Biochemist: The target is a STAS-like domain-containing protein from Burkholderiales: MKVINVAKDFTRFPSGRKKDRGSTSGEAFSEQFILPALKNNEHITIELDGTIGYGSSFLEEAFGGAIRKTGATVREFYSLVKLVSADSILLKEIDRYVREAAQRIVTA

The starting minibinder is: SIEDELIFFLRSVFANHDEKDEAIDEIIDLAAGRLKYNPNAKTELDRFRKEFSDAGDIDAAIRIVASLFMDVLNAQ

Folding the sequences together gives this model.
């Protein structure tokens, strides 16, 4: 099992959606940590606390983008990825992005 | 210092966007995420945008926004 602390292992300043606008974007985080886990069926824990905060574009691309790029179902995603935060609103926002992205794949 | 790192980060956001408004939108999106438990979040975000609008130069605006982030980070 791999534990990823966003603040320590990636950046204290997660911002932006696409990697072409910055190396600390949601796309960059997903490509470095989430996509490999989903593609290789590896269990990861993501510790979200300790950053300056998270913008919606970062979260949607990191988590929703991971679903879009792999085709994972919601069940498959949470079977491999554990999210840890004291911020329940943050966890609900991420869950919404995961579920919305998975629904769009089903209807496409 | 963490404030110096934050200021450097904020400058990089502006450097990575073709338009000032795109960089401001990214910074405001990040601030909104930090302020989601604050009942005055809309007022604070409007204040952030106004500070950028009213600043004589972008570095002054960045320092003001960095200070506001540090206040939020340090709040008990």
């Amino acid at each position: 099992m791999k534990v990823i602390n966003v603040a320590k292992d990636f950046t204290r300043f997660p911002s932006g959606r696409k990697k072409d606008r910055g190396s600390t974007s949601g796309e960059a985080f997903s490509e470095q940590f989430i996509l490999p886990a989903l593609k290789n069926n590896e269990h990861i824990t993501i510790e979200l606390d300790g950053t300056i905060g998270y913008g919606s574009s970062f979260l949607e691309e990191a988590f929703g983008g991971a679903i879009r790029k792999t085709g994972a179902t919601v069940r498959e995603f949470y079977s491999l990825v554990k999210l840890v935060s004291a911020d329940s609103i943050l966890l609900k926002e991420i869950d919404r992005y995961v579920r919305e992205a998975a629904q769009r794949i089903v209807t496409a | 210092s963490i404030e110096d790192e934050l200021i450097f980060f904020l400058r990089s956001v502006f450097a990575n966007h073709d338009e000032k408004d795109e960089a401001i939108d990214e910074i405001i999106d990040l601030a909104a995420g930090r302020l989601k438990y604050n009942p005055n979040a809309k007022t604070e975000l409007d204040r952030f945008r106004k500070e950028f609008s009213d600043a004589g130069d972008i570095d002054a605006a960045i320092r003001i926004v960095a200070s506001l982030f540090m206040d939020v980070l340090n709040a008990q």

Structural biologist: All structures and outcomes here come from comparing predicted complexes, not from measurements.

Biochemist: In the binder, Ile2 grazes target Arg12 and Phe13, Glu26 hydrogen-bonds to target Ser15 and Gly16, and Lys36 salt-bridges target Asp87. Does Ile2Gln + Glu26Gln + Lys36His bind less or more avidly?

Structural biologist: Far more avidly, by prediction, so it becomes the baseline. Gln26 keeps the Ser15 bond, His36 hydrogen-bonds to Asp87, and binder Arg34 reaches target Ile52. This trial alone cannot apportion the credit.

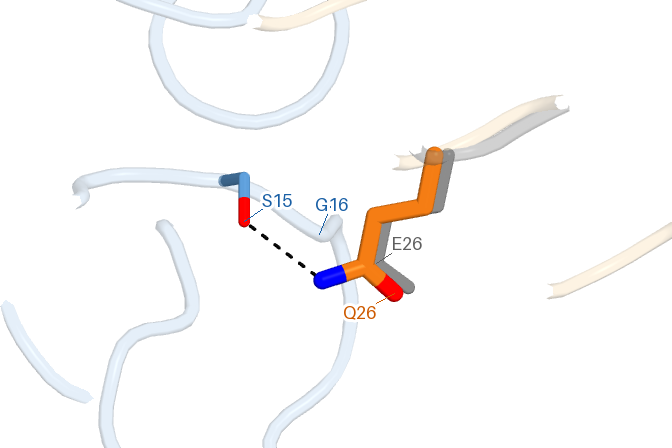
Glu26Gln, with the old side chain gray, the new one orange, and target Ser15 and Gly16 blue. Throughout, dashed lines are the polar contacts of just the one model drawn; some don't hold up in repeat predictions, and the text doesn't count them.

Biochemist: Binder Gln2 brushes target Arg12, Leu6 rests on target Phe13 and Ile52, and His36 meets target Asp87, Ile89 and Leu90. Should Gln2Asp + Leu6Val + His36Tyr bind worse?

Structural biologist: Yes, it is predicted to be far worse. Asp2 gains a salt bridge to Arg12, but Val6 misses Ile52 and Tyr36 misses Leu90. Lost hydrophobic packing may outweigh the charge pair.

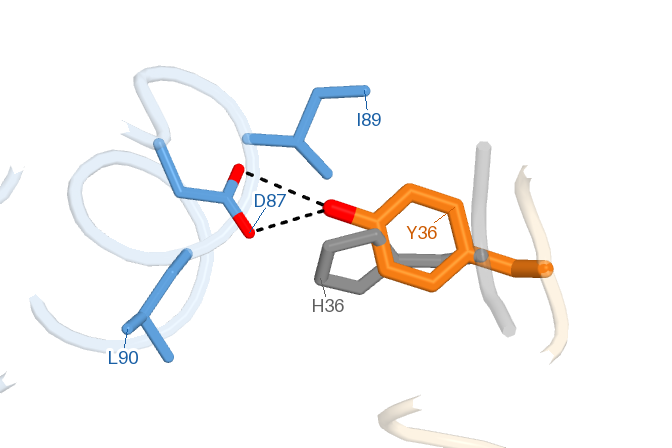
His36Tyr beside target Asp87, Ile89 and Leu90.

Biochemist: Is His36Lys + Tyr37Lys favourable? Both original loop residues hydrogen-bond to target Asp87, and the tyrosine also bonds to target Ser88 and Ile89.

Structural biologist: No, it is modelled as strongly unfavourable. Lys36 pairs with target Glu93 and Lys37 with Asp87, but salt bridges apparently cannot replace the tyrosine's ring and its bonds to the target backbone.

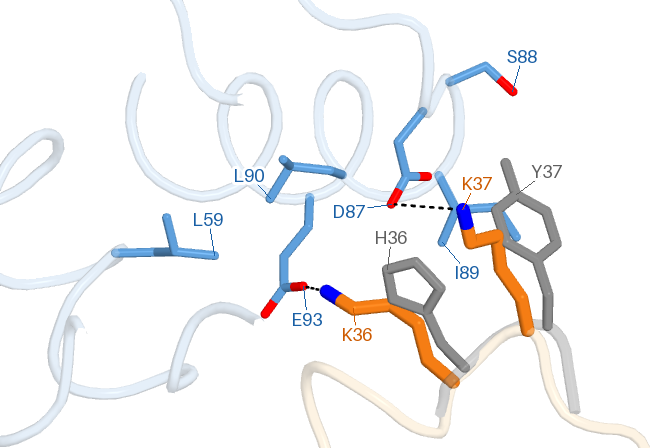
His36Lys + Tyr37Lys near target Asp87, Ile89 and Glu93.

Biochemist: Binder Glu5 salt-bridges target Arg12, Gly33 skims target Tyr54, and Tyr37 holds target Asp87 and Ile89. Keep or cut Glu5Ser + Gly33Asp + Tyr37Ile?

Structural biologist: Cut; predicted binding worsens greatly, with no reliable placement of the binder. Removing polar anchors at separate sites could be responsible.

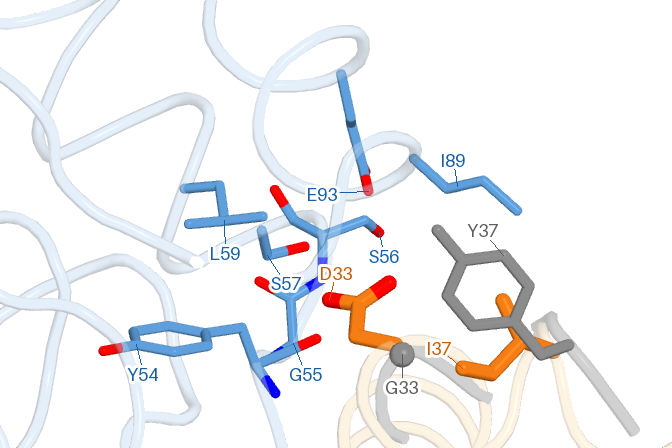
Gly33Asp + Tyr37Ile laid onto the earlier pose, near target Tyr54 and Ile89.

Biochemist: Binder Gln26 lies against target Ser15 and Gly16. Does Gln26Thr do anything to binding?

Structural biologist: Yes, it sharply weakens computed binding. Thr26 makes no lasting contact, and binder Asn16 and His17 leave target Arg21. The short, branched side chain probably cannot fill glutamine's place.

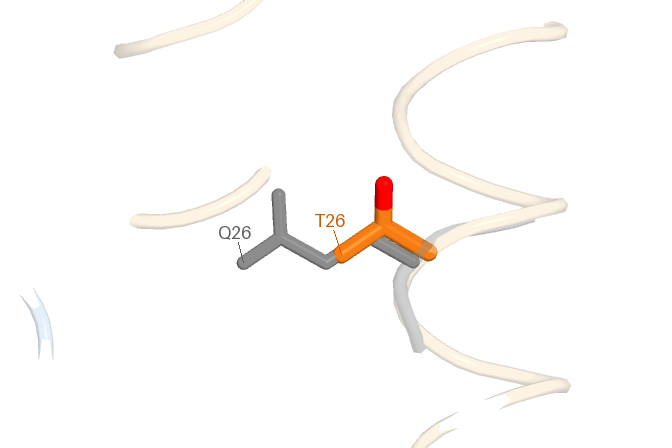
Gln26Thr, with the old binder laid onto the new pose.

Biochemist: Binder Asn16 touches target Arg21, Gln26 bonds to target Ser15, and Leu30 nestles against target Ile52 and Tyr54. Is Asn16Asp + Gln26Leu + Leu30His less or more avid?

Structural biologist: Far less, by prediction, and its docking is uncertain. Plausibly, Leu26 lacks a needed polar group while His30 puts one into a greasy patch.

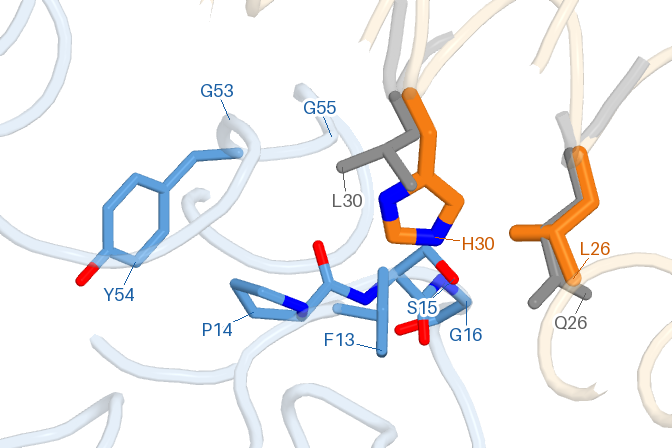
Gln26Leu + Leu30His laid onto the earlier pose, near target Ser15 and Tyr54.

Biochemist: Binder Phe9 leans on target Phe13. Should Phe9Asp bind worse than the baseline?

Structural biologist: Yes, much worse in the model, which finds no convincing arrangement. A small carboxylate is probably a poor partner for that aromatic ring.

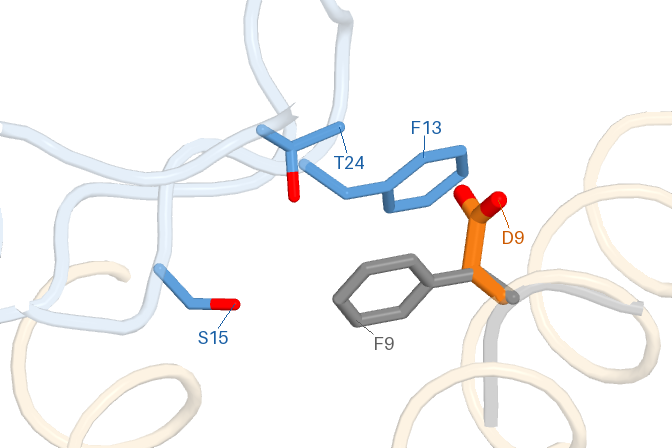
Phe9Asp laid onto the earlier pose, near target Phe13 and Ser15.

Biochemist: Binder Asn16 contacts target Arg21, Asp18 just reaches it, and Phe69 covers target Ile52. Is Asn16Tyr + Asp18Leu + Phe69Val favourable?

Structural biologist: No, it is computed to be very unfavourable. Valine may cover Ile52 poorly, but without a trustworthy structure the cause stays open.

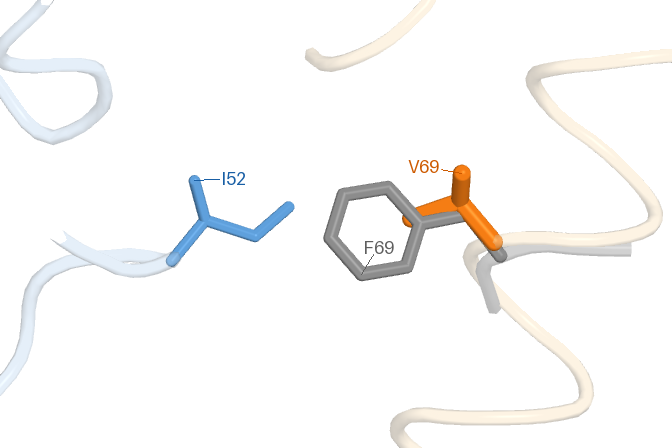
Phe69Val laid onto the earlier pose, beside target Ile52.

Biochemist: Binder Gln2 grazes target Arg12, while His36 bonds to target Asp87. What is your call on Gln2Ile + His36Lys?

Structural biologist: Keep; predicted binding improves, giving a new baseline. Ile2 stays peripheral, while Lys36 restores the salt bridge to Asp87, the likelier contributor. Only Glu26Gln now differs from the start, so it accounts for the gain so far.

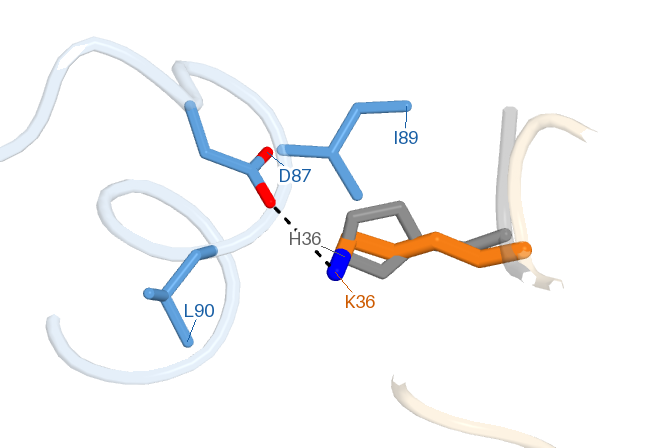
His36Lys beside target Asp87, Ile89 and Leu90.

Biochemist: Binder Gln26 bonds to target Ser15, and Leu30 and Leu73 both meet target Ile52. Does Gln26Met + Leu30Asp + Leu73Phe affect binding?

Structural biologist: Yes, modelled binding falls steeply, and no dependable complex emerges. Burying a charge at position 30 is one likely cost.

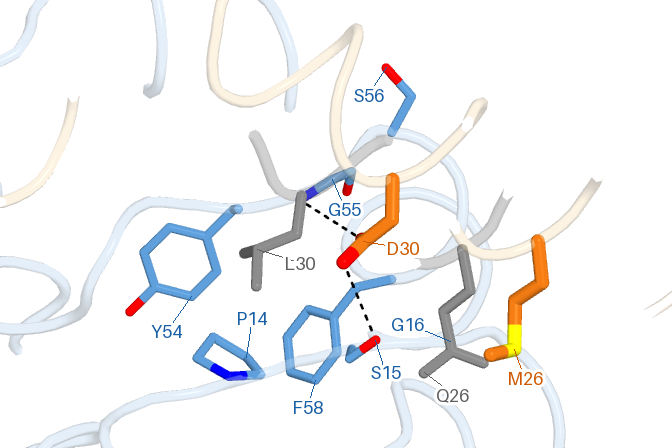
Gln26Met + Leu30Asp near target Ser15, Gly16 and Tyr54.

Biochemist: Binder Asp18 and Gly33 lightly touch target Arg21 and Tyr54 respectively, and Tyr37 bonds to target Asp87. Does Asp18Pro + Gly33Leu + Tyr37Lys bind less or more avidly?

Structural biologist: Far less avidly is the expectation, with the binder's position unresolved. Losing the tyrosine may hurt, as may crowding by Leu33.

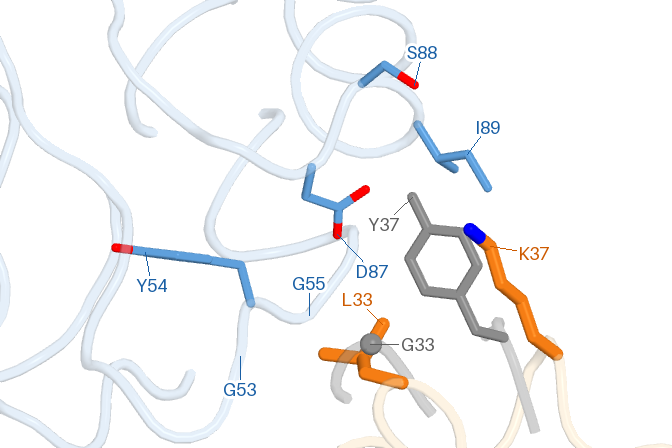
Gly33Leu + Tyr37Lys near target Tyr54, Asp87 and Ile89.

Biochemist: Binder Val72, in helix 4, has no persistent target contact. Should Val72Gly bind worse?

Structural biologist: No, predicted binding is about the same, and the baseline stands. Gly72 also makes no stable contact, and binder Leu73 slips off target Ile52, suggesting that this contact matters little.

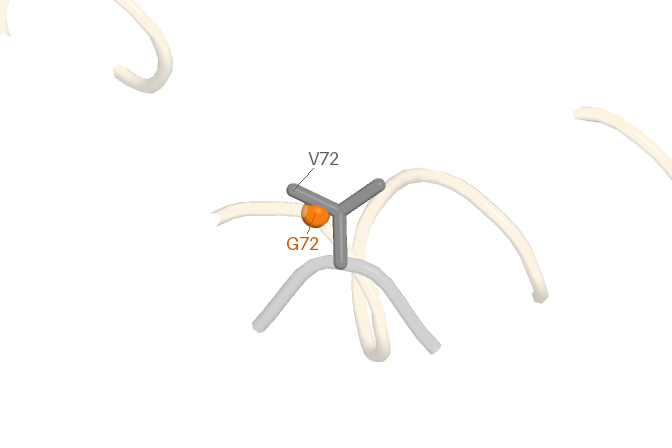
Val72Gly, with no target residue close enough to draw.

Biochemist: Binder Gln26 lies along target Ser15 and Gly16, Tyr37 engages target Asp87 and Ile89, and Leu73 touches target Ile52. Is Gln26Ser + Tyr37Arg + Leu73Ser favourable?

Structural biologist: No, the prediction is strongly unfavourable. Ser26 still bonds to Ser15 but leaves Gly16, and Ser73 loses Ile52. Arg37 takes Asp87 while binder Lys36 switches to target Glu93. Reduced packing may explain the drop.

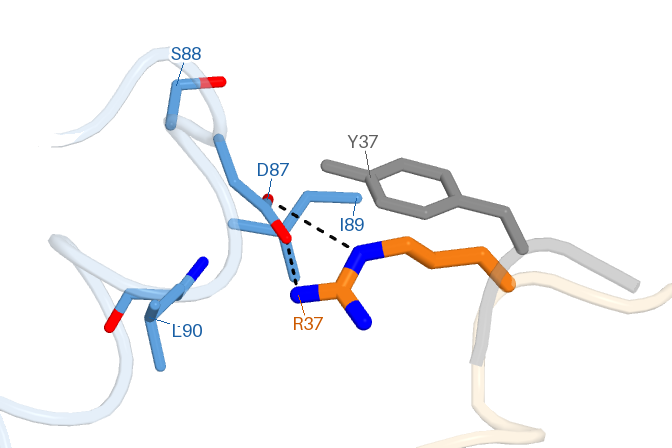
Tyr37Arg beside target Asp87, Ser88 and Ile89.

Biochemist: Binder Arg34, in helix 2, touches target Ile52 and hydrogen-bonds to its backbone. Keep or cut Arg34Gly?

Structural biologist: Keep; computed binding improves, and this becomes the baseline. Gly34 only skims target Ile52 and Gly53, so contacts don't explain the gain. Perhaps shedding a bulky, flexible side chain eases the fit.

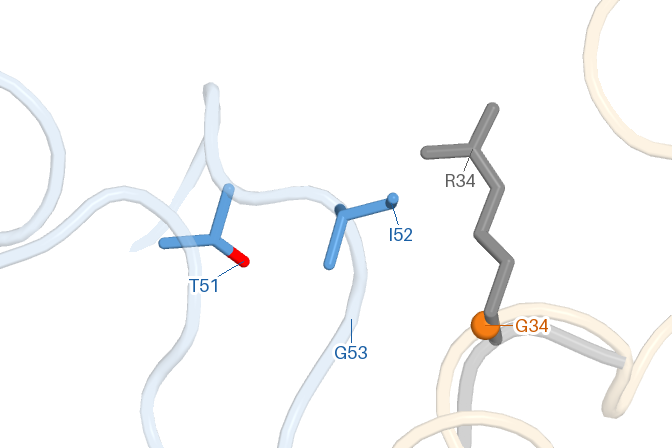
Arg34Gly beside target Thr51, Ile52 and Gly53.

Biochemist: Binder Ile2 brushes target Arg12, and Gln26 spans target Ser15 and Gly16. Does Ile2Arg + Gln26Asn do anything?

Structural biologist: Yes, it greatly weakens predicted binding. Arg2 brings positive charge close to Arg12, and Asn26 keeps the Ser15 bond but loses the packing. Repulsion and shorter reach could both contribute.

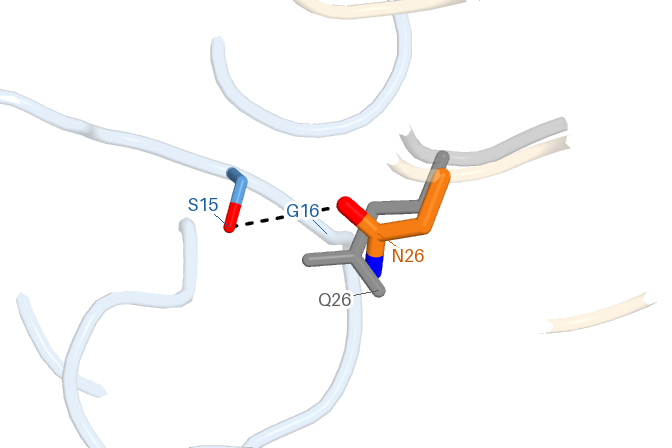
Gln26Asn beside target Ser15 and Gly16.

Biochemist: Binder Leu6 and Phe9 press against target Phe13, and Asp18 now salt-bridges target Arg21. Is Leu6Tyr + Phe9Tyr + Asp18Gln less or more avid?

Structural biologist: About equally avid in the model, so the baseline stays. Both tyrosines preserve the packing, Tyr9 bonds to target Ser15, and Gln18 releases Arg21. Gain and loss may cancel, or both may be small.

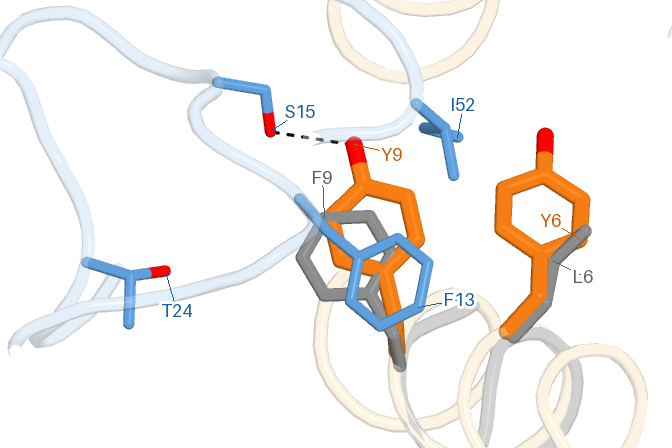
Leu6Tyr + Phe9Tyr near target Phe13, Ser15 and Ile52.

Biochemist: Binder Phe9 sits on target Phe13, and Lys36 pairs with target Asp87. Should Phe9His + Lys36Trp bind worse?

Structural biologist: Yes, worse by prediction. His9 retains Phe13 and hydrogen-bonds to its backbone and to target Ser15. Trp36 lies against target Ile89 and Glu93 but forfeits the salt bridge, a plausible cause.

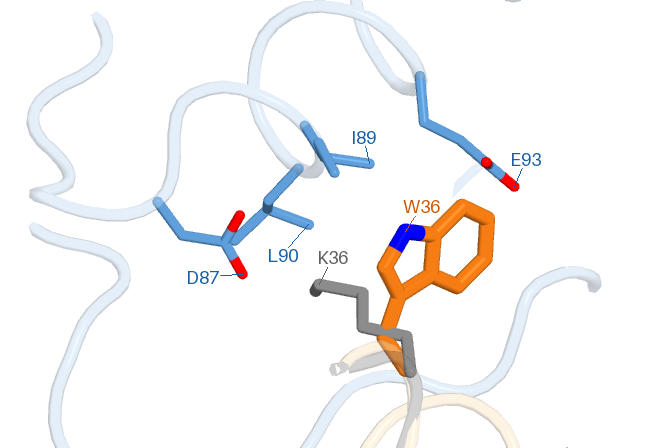
Lys36Trp near target Asp87, Ile89 and Glu93.

Biochemist: Binder Ile2 grazes target Arg12, Phe9 meets target Phe13, and Asn16 contacts target Arg21. Is Ile2Asp + Phe9Ile + Asn16Thr favourable?

Structural biologist: No, it is expected to be highly unfavourable. Asp2 pairs with Arg12, Ile9 touches Phe13 and Thr16 bonds to Arg21, yet binder Asp29 and Leu30 lose packing around target Tyr54. These helix 1 changes may unseat helix 2.

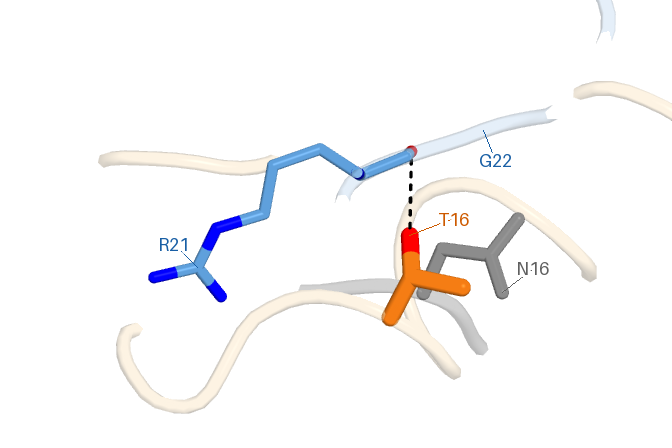
Asn16Thr beside target Arg21 and Gly22.

Biochemist: Binder Phe9 contacts target Phe13, Gln26 bonds to target Ser15, and Glu44 has no regular target partner. Keep, cut or indifferent on Phe9His + Gln26Glu + Glu44Leu?

Structural biologist: Indifferent; predicted binding is flat, and the baseline holds. His9 adds hydrogen bonds to Phe13 and Ser15, Glu26 bonds to target Gly16 too, and Leu44 stays uninvolved. Glutamate fares worse than glutamine in the starting sequence, so the accompanying changes may compensate here.

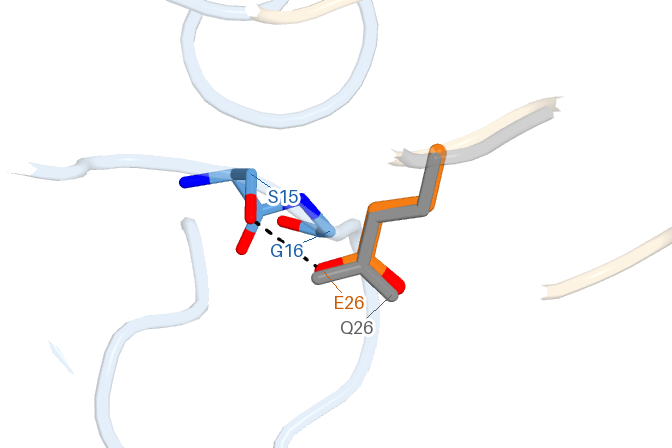
Gln26Glu beside target Ser15 and Gly16.

Biochemist: Which design ranks best overall?

Structural biologist: The one carrying Glu26Gln + Arg34Gly, predicted to bind far better than the start, with a confidently modelled interface: SIEDELIFFLRSVFANHDEKDEAIDQIIDLAAGGLKYNPNAKTELDRFRKEFSDAGDIDAAIRIVASLFMDVLNAQ

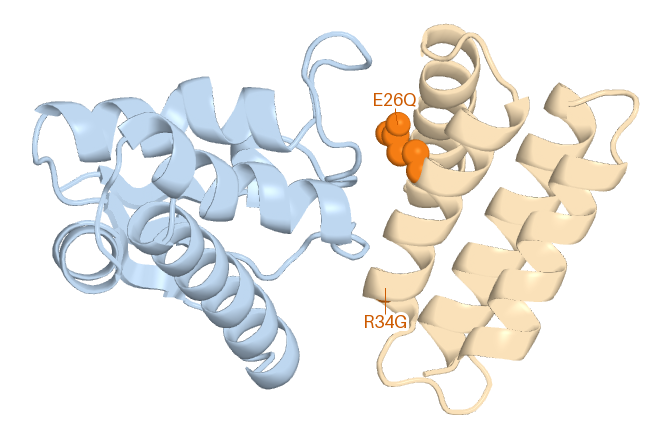
The final complex, with the target pale blue, the binder pale orange, and Glu26Gln and Arg34Gly as orange spheres.

Biochemist: What does this target want from a binder?

Structural biologist: The predictions favour hydrophobic cover for target Phe13 and Ile52, supplied by binder Leu6, Phe9, Leu30 and Phe69. Tyrosines appear tolerated at binder positions 6 and 9. In helix 2, they favour Gln26, long and polar enough to lie along target Ser15 and Gly16, and glycine over arginine at 34. Binder Asp29 bonds to target Ser56, though no trial varies it.

Around that core, binder Glu5 and Asp18 pair with target Arg12 and Arg21 respectively, while binder Lys36 and Tyr37 offer a positive charge and a hydroxyl-bearing ring to target Asp87 and Ile89.

In the binder, the predictions argue most directly against aspartate at 9 and threonine at 26. Less certainly, since those changes come in combinations, they disfavour other short residues at 26, charge at 2, polar residues at 30, and replacing Tyr37, even for a new salt bridge.